The target was a bacterial XRE family transcriptional regulator: MGLDQVIGKNIKAFREHLNYTQQEISDYLGISQPAYVKYEKGETVVPLEAMEKLASLYNVEEYDLMEENDQLFQTSVACAYRKTGNVGDLSQISQFQKIVKNYIQMCDELEK

The starting binder was a nanobody (VHH): EVQLVESGGGLVQAGGSLRLSCVASGIDLSLYIMAWYRQPPGNERDWVATIYDDRTVYADSVKGRFTVSRDNAKNTLYLQMNSLEPEDTATYYCWDYQNEIWGQGTLVTVSS

In silico complex, binder last:
Amino acid sequence: MGLDQVIGKNIKAFREHLNYTQQEISDYLGISQPAYVKYEKGETVVPLEAMEKLASLYNVEEYDLMEENDQLFQTSVACAYRKTGNVGDLSQISQFQKIVKNYIQMCDELEK
Amino acid sequence: EVQLVESGGGLVQAGGSLRLSCVASGIDLSLYIMAWYRQPPGNERDWVATIYDDRTVYADSVKGRFTVSRDNAKNTLYLQMNSLEPEDTATYYCWDYQNEIWGQGTLVTVSS
């Protein structure tokens, strides 16, 4: 199995788990829906910029999206937002998730 | 121009070890997502391992047996393969995720 197929499986699993449509994610990434569908099928390489955006949205690291790990979304620490159906809202959710992640990391460093 | 040149392949008996090298030119390996793939005879290329920054991710089939590392001073990516089995027989490729560039490959044959 190729790495593109591993990534495609993971991003599809996260999107479906969070109840986002492919159109909403493609809008968030700034690409066409058919181009995004190819990412989920593992047919094309996900550019690093897109992988960074997806990792931020799903509150994981880029390398997490490369792991064969069926429990990946169960270990993600995220403040869940209900989807609102537009790209601006997803970008705001992604930004907020980065802030929460950075705060948790700072708290972990202080408790050492 | 980005170029990747693999070396270190050869014939080895089952249970043995080999270390593959991938020398890069035209990029700084420390700034890129690099991967190892392998293509068994008559089969498709399979993902083996990825390194990005100081994090590594492995396909389940090689976890615990293979280790990826990088020597930034030599701009060289390594794959240490231990406990080799006949099913590990393949042409091994290094791959630049971001530029989508393959090396020419190095053949590893594991005899029983």

The site combined the target's N-terminus (Met1 to Ile7), a hydrophobic patch (Val45, Val46, Leu48, Met51), and an acidic stretch from Glu62 to Glu68 that included Tyr63 and Met66. The nanobody's framework hydrogen-bonded to the N-terminal backbone, CDR3 covered the hydrophobic patch, and CDR2 faced the acidic stretch. Numbering is sequential along each chain and follows no antibody scheme.

All structures were computed, and the effect of each swap was judged from the predicted interface, without any measurement. Each candidate was built from, and compared with, the best design so far, called the incumbent.

## Candidate 1: R55L and A59R

The CDR2 swaps R55L and A59R left predicted affinity about level, so the starting design stayed. Leu55 still lay against target Tyr63 but lacked arginine's hydrogen bond to it. Arg59 only grazed the target, and binder Lys63 gained a salt bridge to target Glu67.

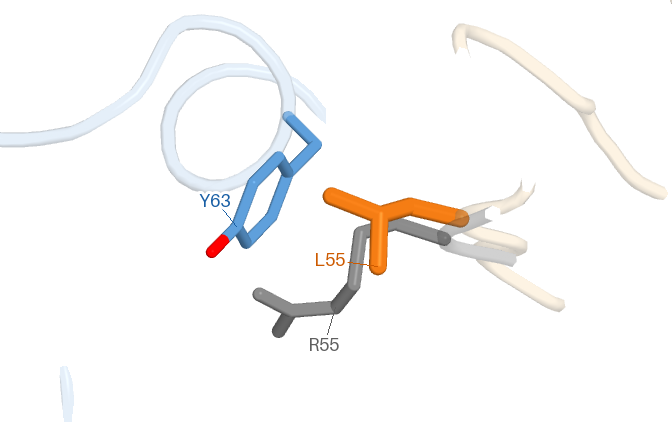
R55L beside target Tyr63, with the old side chain gray, the new one orange and target residues blue. Dashes in these pictures mark polar contacts in a single prediction; a bond that most other predictions lack is treated as absent in the text.

## Candidate 2: R55V

R55V alone outperformed the start in silico and became the incumbent. Val55 kept the contact with target Tyr63 without the hydrogen bond, while binder Val57 lost touch with that tyrosine. A compact nonpolar group may have suited the aromatic ring better than a long, flexible arginine.

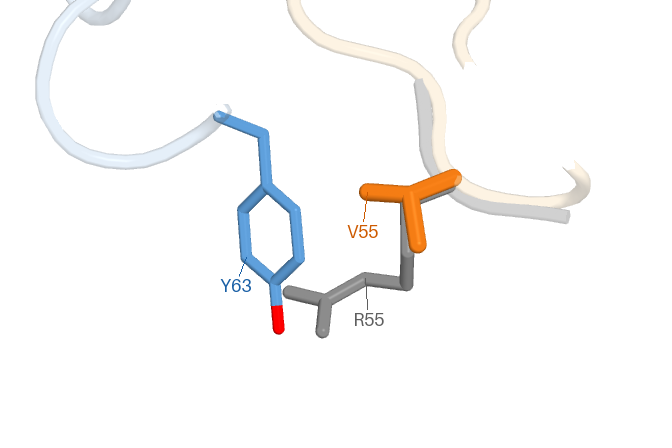
R55V next to target Tyr63.

## Candidate 3: I33G and V55L

Combining I33G in CDR1 with V55L was predicted to be severely damaging, and no reliable binding pose emerged. Ile33 had rested on target Met66, and Val55 on target Tyr63. Glycine removes a side chain and loosens the backbone, making it the likelier culprit given that Leu55 had been tolerated earlier, but neither swap was isolated.

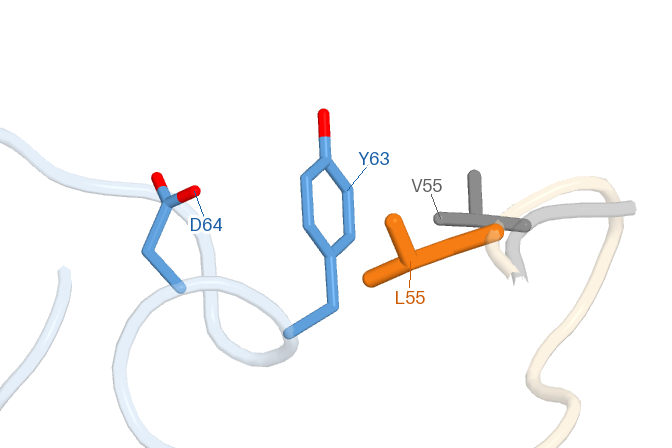
V55L overlaid on the incumbent's pose, near target Tyr63 and Asp64.

## Candidate 4: Y97W

Predicted affinity fell sharply with Y97W in CDR3. Tyr97 had nestled among the target's nonpolar residues, including Leu3, Ile7 and Val45, and hydrogen-bonded to the backbone of target Val46. The variant could not be placed with confidence, perhaps because the larger indole fitted this space poorly.

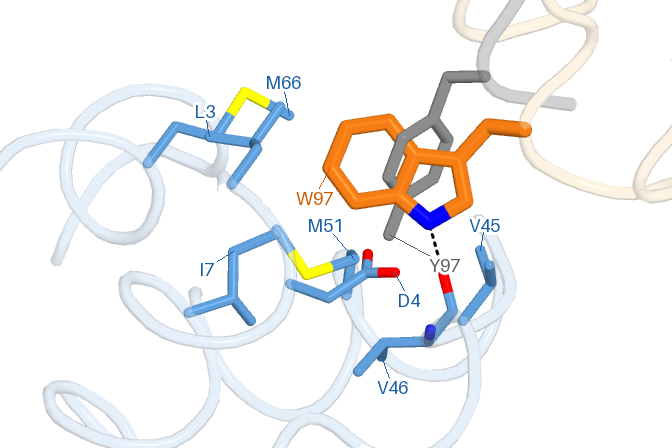
Y97W among target Leu3, Ile7, Val45, Val46 and Met51.

## Candidate 5: M34I and E100Q

With M34I in CDR1 and E100Q in CDR3, the modelled interface improved, and both were carried forward. Residue 34 had no stable target contact before or after, and Gln100 touched target Val45 as glutamate had. Binder Ile33 newly reached target Leu48, and binder Tyr52 met target Tyr63. Removing a charge beside a nonpolar patch may have helped, or Ile34 may have adjusted CDR1 from within.

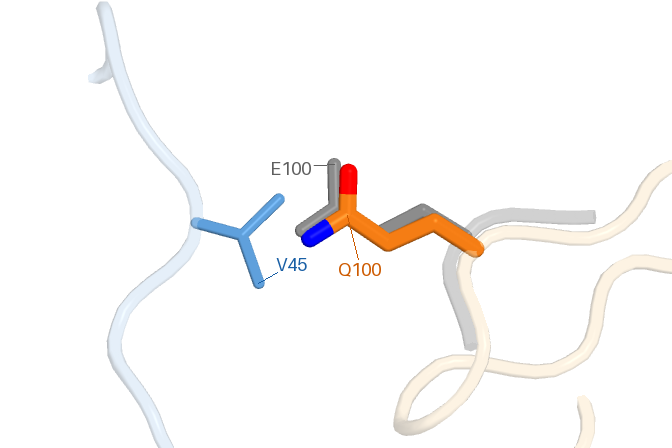
E100Q beside target Val45.

## Candidate 6: V55L and Q98F

V55L together with Q98F in CDR3 was expected to reduce affinity greatly. In the incumbent, Val55 contacted target Tyr63 and Gln98 merely brushed target Leu48. The phenyl ring may have been hard to accommodate, but without a dependable pose the cause remained open.

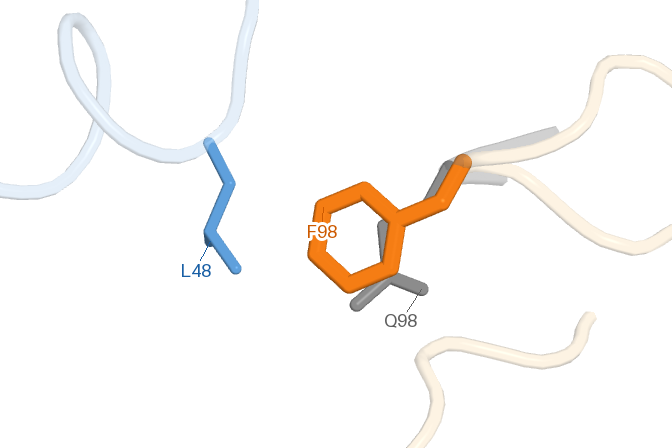
Q98F superimposed on the incumbent's pose, by target Leu48.

## Candidate 7: V55W and Y97L

The pair V55W and Y97L underperformed badly in silico, yielding no trustworthy complex. Tryptophan added bulk where valine had met target Tyr63, while leucine replaced the ring that had spanned target Leu3, Ile7, Val45 and Met51. Either could have been responsible.

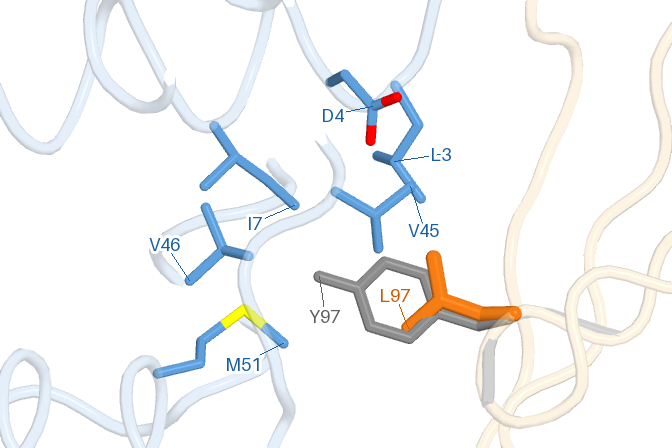
Y97L laid onto the incumbent's pose, amid target Leu3, Ile7, Val45, Val46 and Met51.

## Candidate 8: Y52R and Y97M

Y52R in CDR2 plus Y97M lowered predicted affinity steeply and left the pose uncertain. Tyr52 had leaned on target Glu62 and Tyr63, and Tyr97 on the hydrophobic patch. Arginine can pair with glutamate and methionine is nonpolar, yet together they apparently could not replace the two rings.

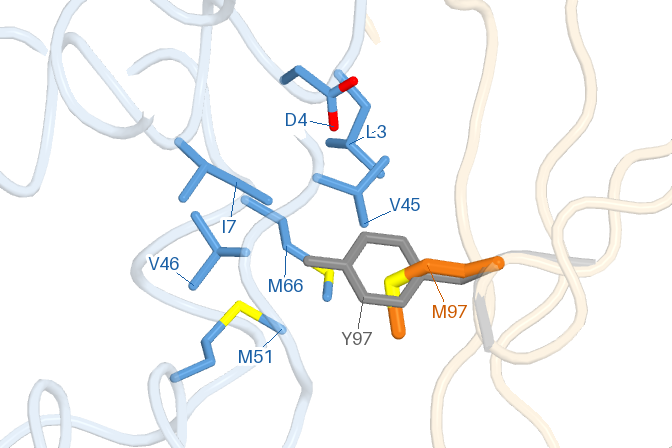
Y97M overlaid on the incumbent's pose, with target Leu3, Ile7, Val45, Val46 and Met51.

## Candidate 9: L31N and I33V

The CDR1 swaps L31N and I33V were expected to enhance affinity, and this candidate became the incumbent. Neither Leu31 nor Asn31 engaged the target steadily. Val33 kept target Leu48 but gave up Met66. Binder Tyr97 and Gln98 now also settled against Leu48, with Tyr97 leaving target Met51. The smaller valine may have let the loops close around Leu48, although an indirect effect of Asn31 was also possible.

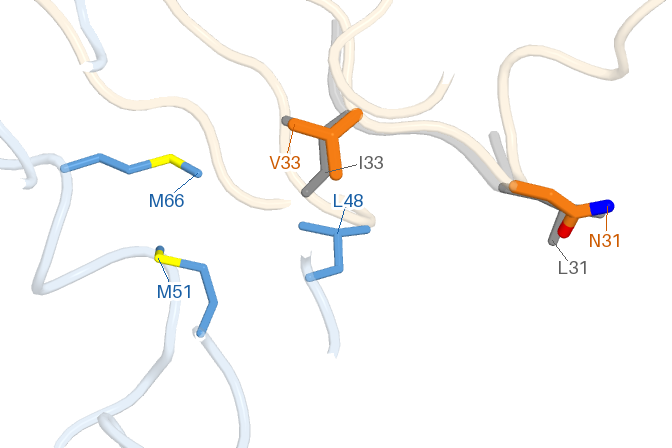
I33V and L31N, with target Leu48, Met51 and Met66.

## Candidate 10: Y97L

On its own, Y97L was predicted to be highly damaging. Tyr97 had contacted target Leu3, Ile7, Val45, Val46 and Leu48, whereas the leucine variant found no convincing pose. Hydrophobicity alone therefore seemed insufficient without tyrosine's reach, flat shape or hydroxyl.

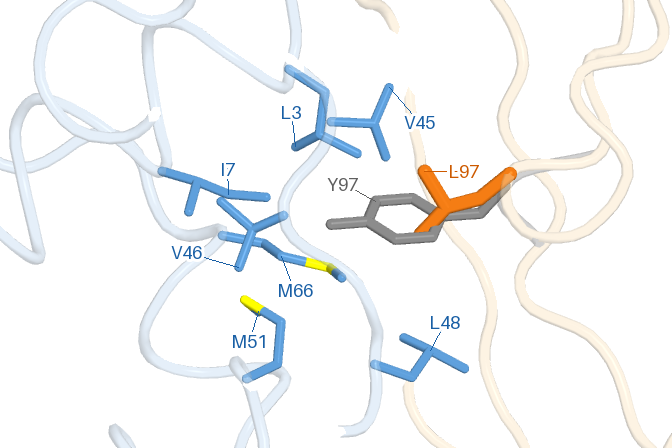
Y97L superimposed on the incumbent's pose, among target Leu3, Ile7, Val45, Val46 and Leu48.

## Candidate 11: Y52I

Y52I was predicted to be tolerated but offered no gain, so Tyr52 stayed. Isoleucine preserved the contacts with target Tyr63 and Met66 and lost those with Leu48 and Glu62, while binder Asp53 came near the like-charged target Glu62. Nonpolar cover of Tyr63 and Met66 appeared to be this position's main contribution.

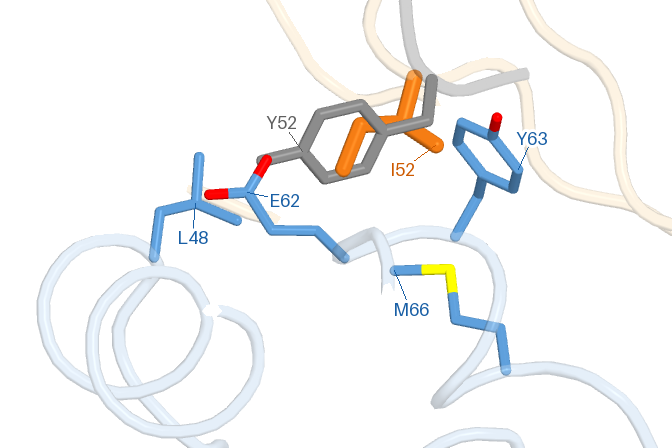
Y52I facing target Leu48, Glu62, Tyr63 and Met66.

## Candidate 12: Q98Y

Q98Y underperformed the incumbent by a wide margin in silico. Both glutamine and tyrosine lay against target Leu48, so the contacts did not explain the drop. Alongside the earlier candidate carrying Phe98, it suggested that aromatic rings were ill suited here.

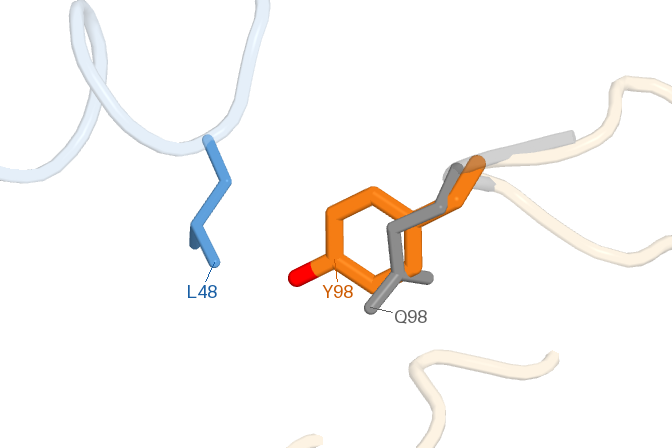
Q98Y next to target Leu48.

## Candidate 13: V57Y

Predicted affinity plunged with V57Y in CDR2. Val57 had sat against target Met66 and Glu67, and its replacement gave no reliable arrangement of the two proteins. There was probably too little room for tyrosine.

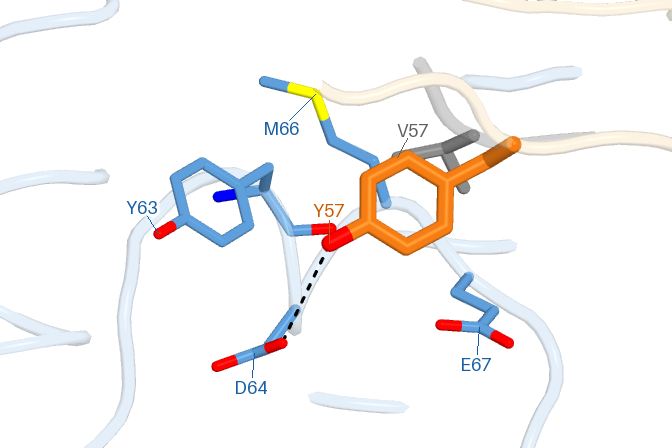
V57Y near target Tyr63, Asp64, Met66 and Glu67.

## Candidate 14: A59P and W95V

With A59P in CDR2 and W95V in CDR3, the modelled interface deteriorated. Pro59 skimmed target Glu68 as alanine had, but Val95 lost tryptophan's contact with target Val45. New hydrogen bonds joined binder Tyr97 to target Asp4 and binder Gln98 to the target's Val46 backbone, while binder Val33, Tyr52 and Asp60 each lost some packing. The lost packing seemed to outweigh the polar gains, though proline's backbone constraint could also have mattered.

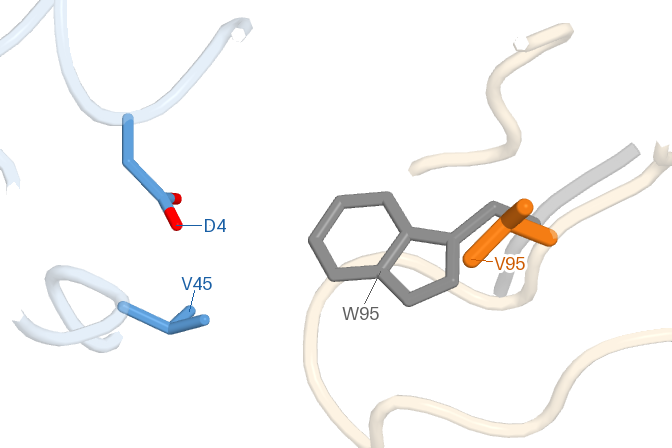
W95V with target Asp4 and Val45.

## Candidate 15: Y52F and Y97W

Y52F with Y97W was expected to weaken binding substantially. Phe52 lost only target Leu48. Trp97 retained the hydrogen bond to target Val46 but lay against Leu48, Met51 and Met66, away from Leu3, Ile7 and Val45. Binder Asp46 and Trp47 also lost their hydrogen bonds to target Met1. Since Y97W had already fared poorly alone, tryptophan plausibly disturbed the hold on the target's N-terminus.

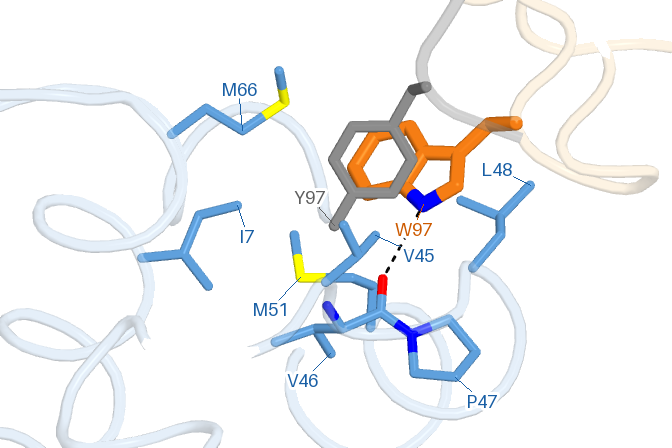
Y97W amid target Ile7, Val45, Val46, Leu48, Met51 and Met66.

## Candidate 16: V55W and V57F

Introducing V55W and V57F caused a large fall in predicted affinity, with no well-defined pose. The valines had covered target Tyr63, Met66 and Glu67. Two large rings probably crowded this surface, consistent with the result for V57Y.

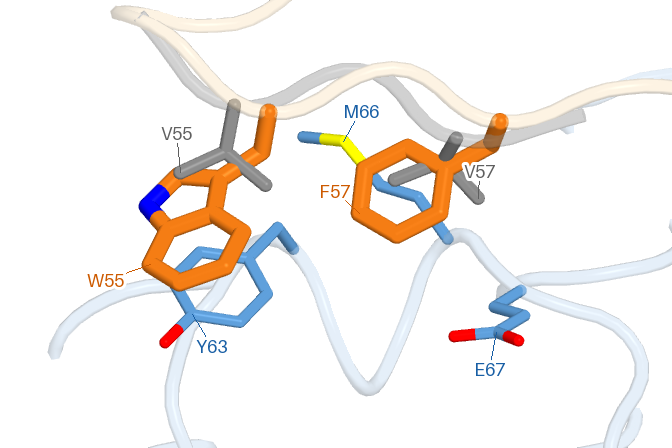
V57F and V55W beside target Tyr63, Met66 and Glu67.

## Candidate 17: V33L and N99R

V33L, paired with N99R in CDR3, underperformed in silico. Leu33 touched target Met66 in place of Leu48, and binder Tyr97 regained target Met51, partly reversing the rearrangement seen in candidate 9. Residue 99 made no lasting contact in either form, so the shift away from Leu48 was a possible cause, though Arg99 could have acted indirectly.

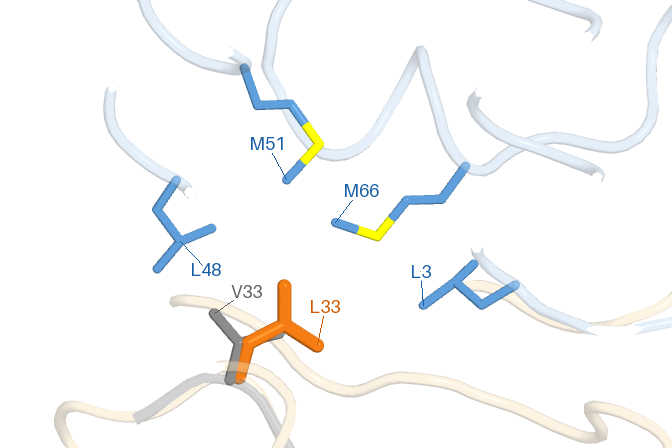
V33L near target Leu3, Leu48, Met51 and Met66.

## Candidate 18: Y97Q

Y97Q was predicted to be strongly damaging and left the binder without a credible placement. Glutamine can form hydrogen bonds, as Tyr97 did with target Val46, but it presumably lacked the broad nonpolar face needed against target Leu3, Ile7, Val45 and Leu48.

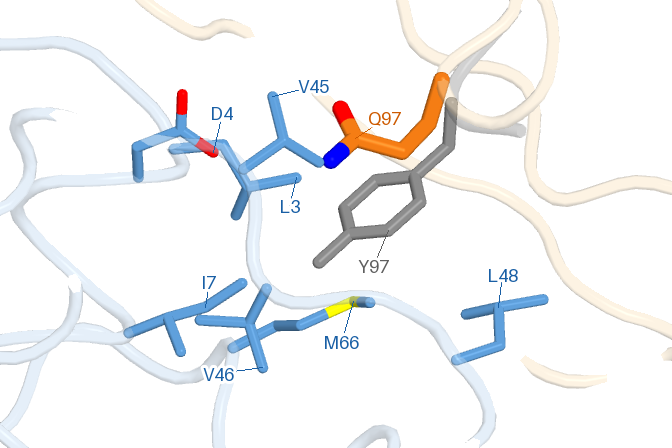
Y97Q laid onto the incumbent's pose, with target Leu3, Ile7, Val45, Val46 and Leu48.

## The resulting design

The best design was candidate 9, which carried L31N, I33V, M34I, R55V and E100Q. It far outperformed the start in silico, with a confidently predicted interface.

Its sequence was: EVQLVESGGGLVQAGGSLRLSCVASGIDLSNYVIAWYRQPPGNERDWVATIYDDVTVYADSVKGRFTVSRDNAKNTLYLQMNSLEPEDTATYYCWDYQNQIWGQGTLVTVSS

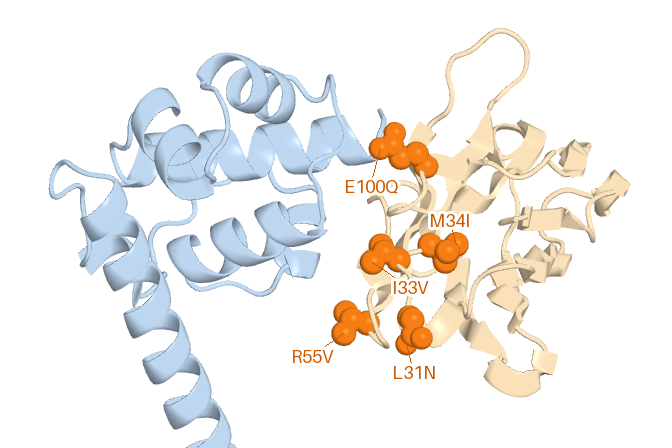
The whole final complex, with the target pale blue, the binder pale orange and side chains that differ from the start as orange spheres.

## What the predictions favored

The clearest preference was for tyrosine at binder position 97, where it bridged the target's N-terminal helix and hydrophobic patch and hydrogen-bonded to the target's Val46 backbone. Around it, the best design placed binder Trp95 and a neutral Gln100 on target Val45, and a small Val33 and Gln98 on target Leu48. The evidence for positions 33, 95 and 100 came only from paired swaps.

Against target Tyr63 and Met66, the predictions favored compact valines at binder positions 55 and 57, with either tyrosine or isoleucine at 52. Binder Tyr37, Asp46 and Trp47 held the target's N-terminal backbone, while binder Thr50, Asp60 and Lys63 met target Met66, Glu68 and Glu67 respectively, although none of these binder residues was varied.

The predictions argued against replacing binder Tyr97 or putting aromatic rings at 57 or 98. Less directly, they also disfavored tryptophan at 55, glycine or leucine at 33, and valine at 95.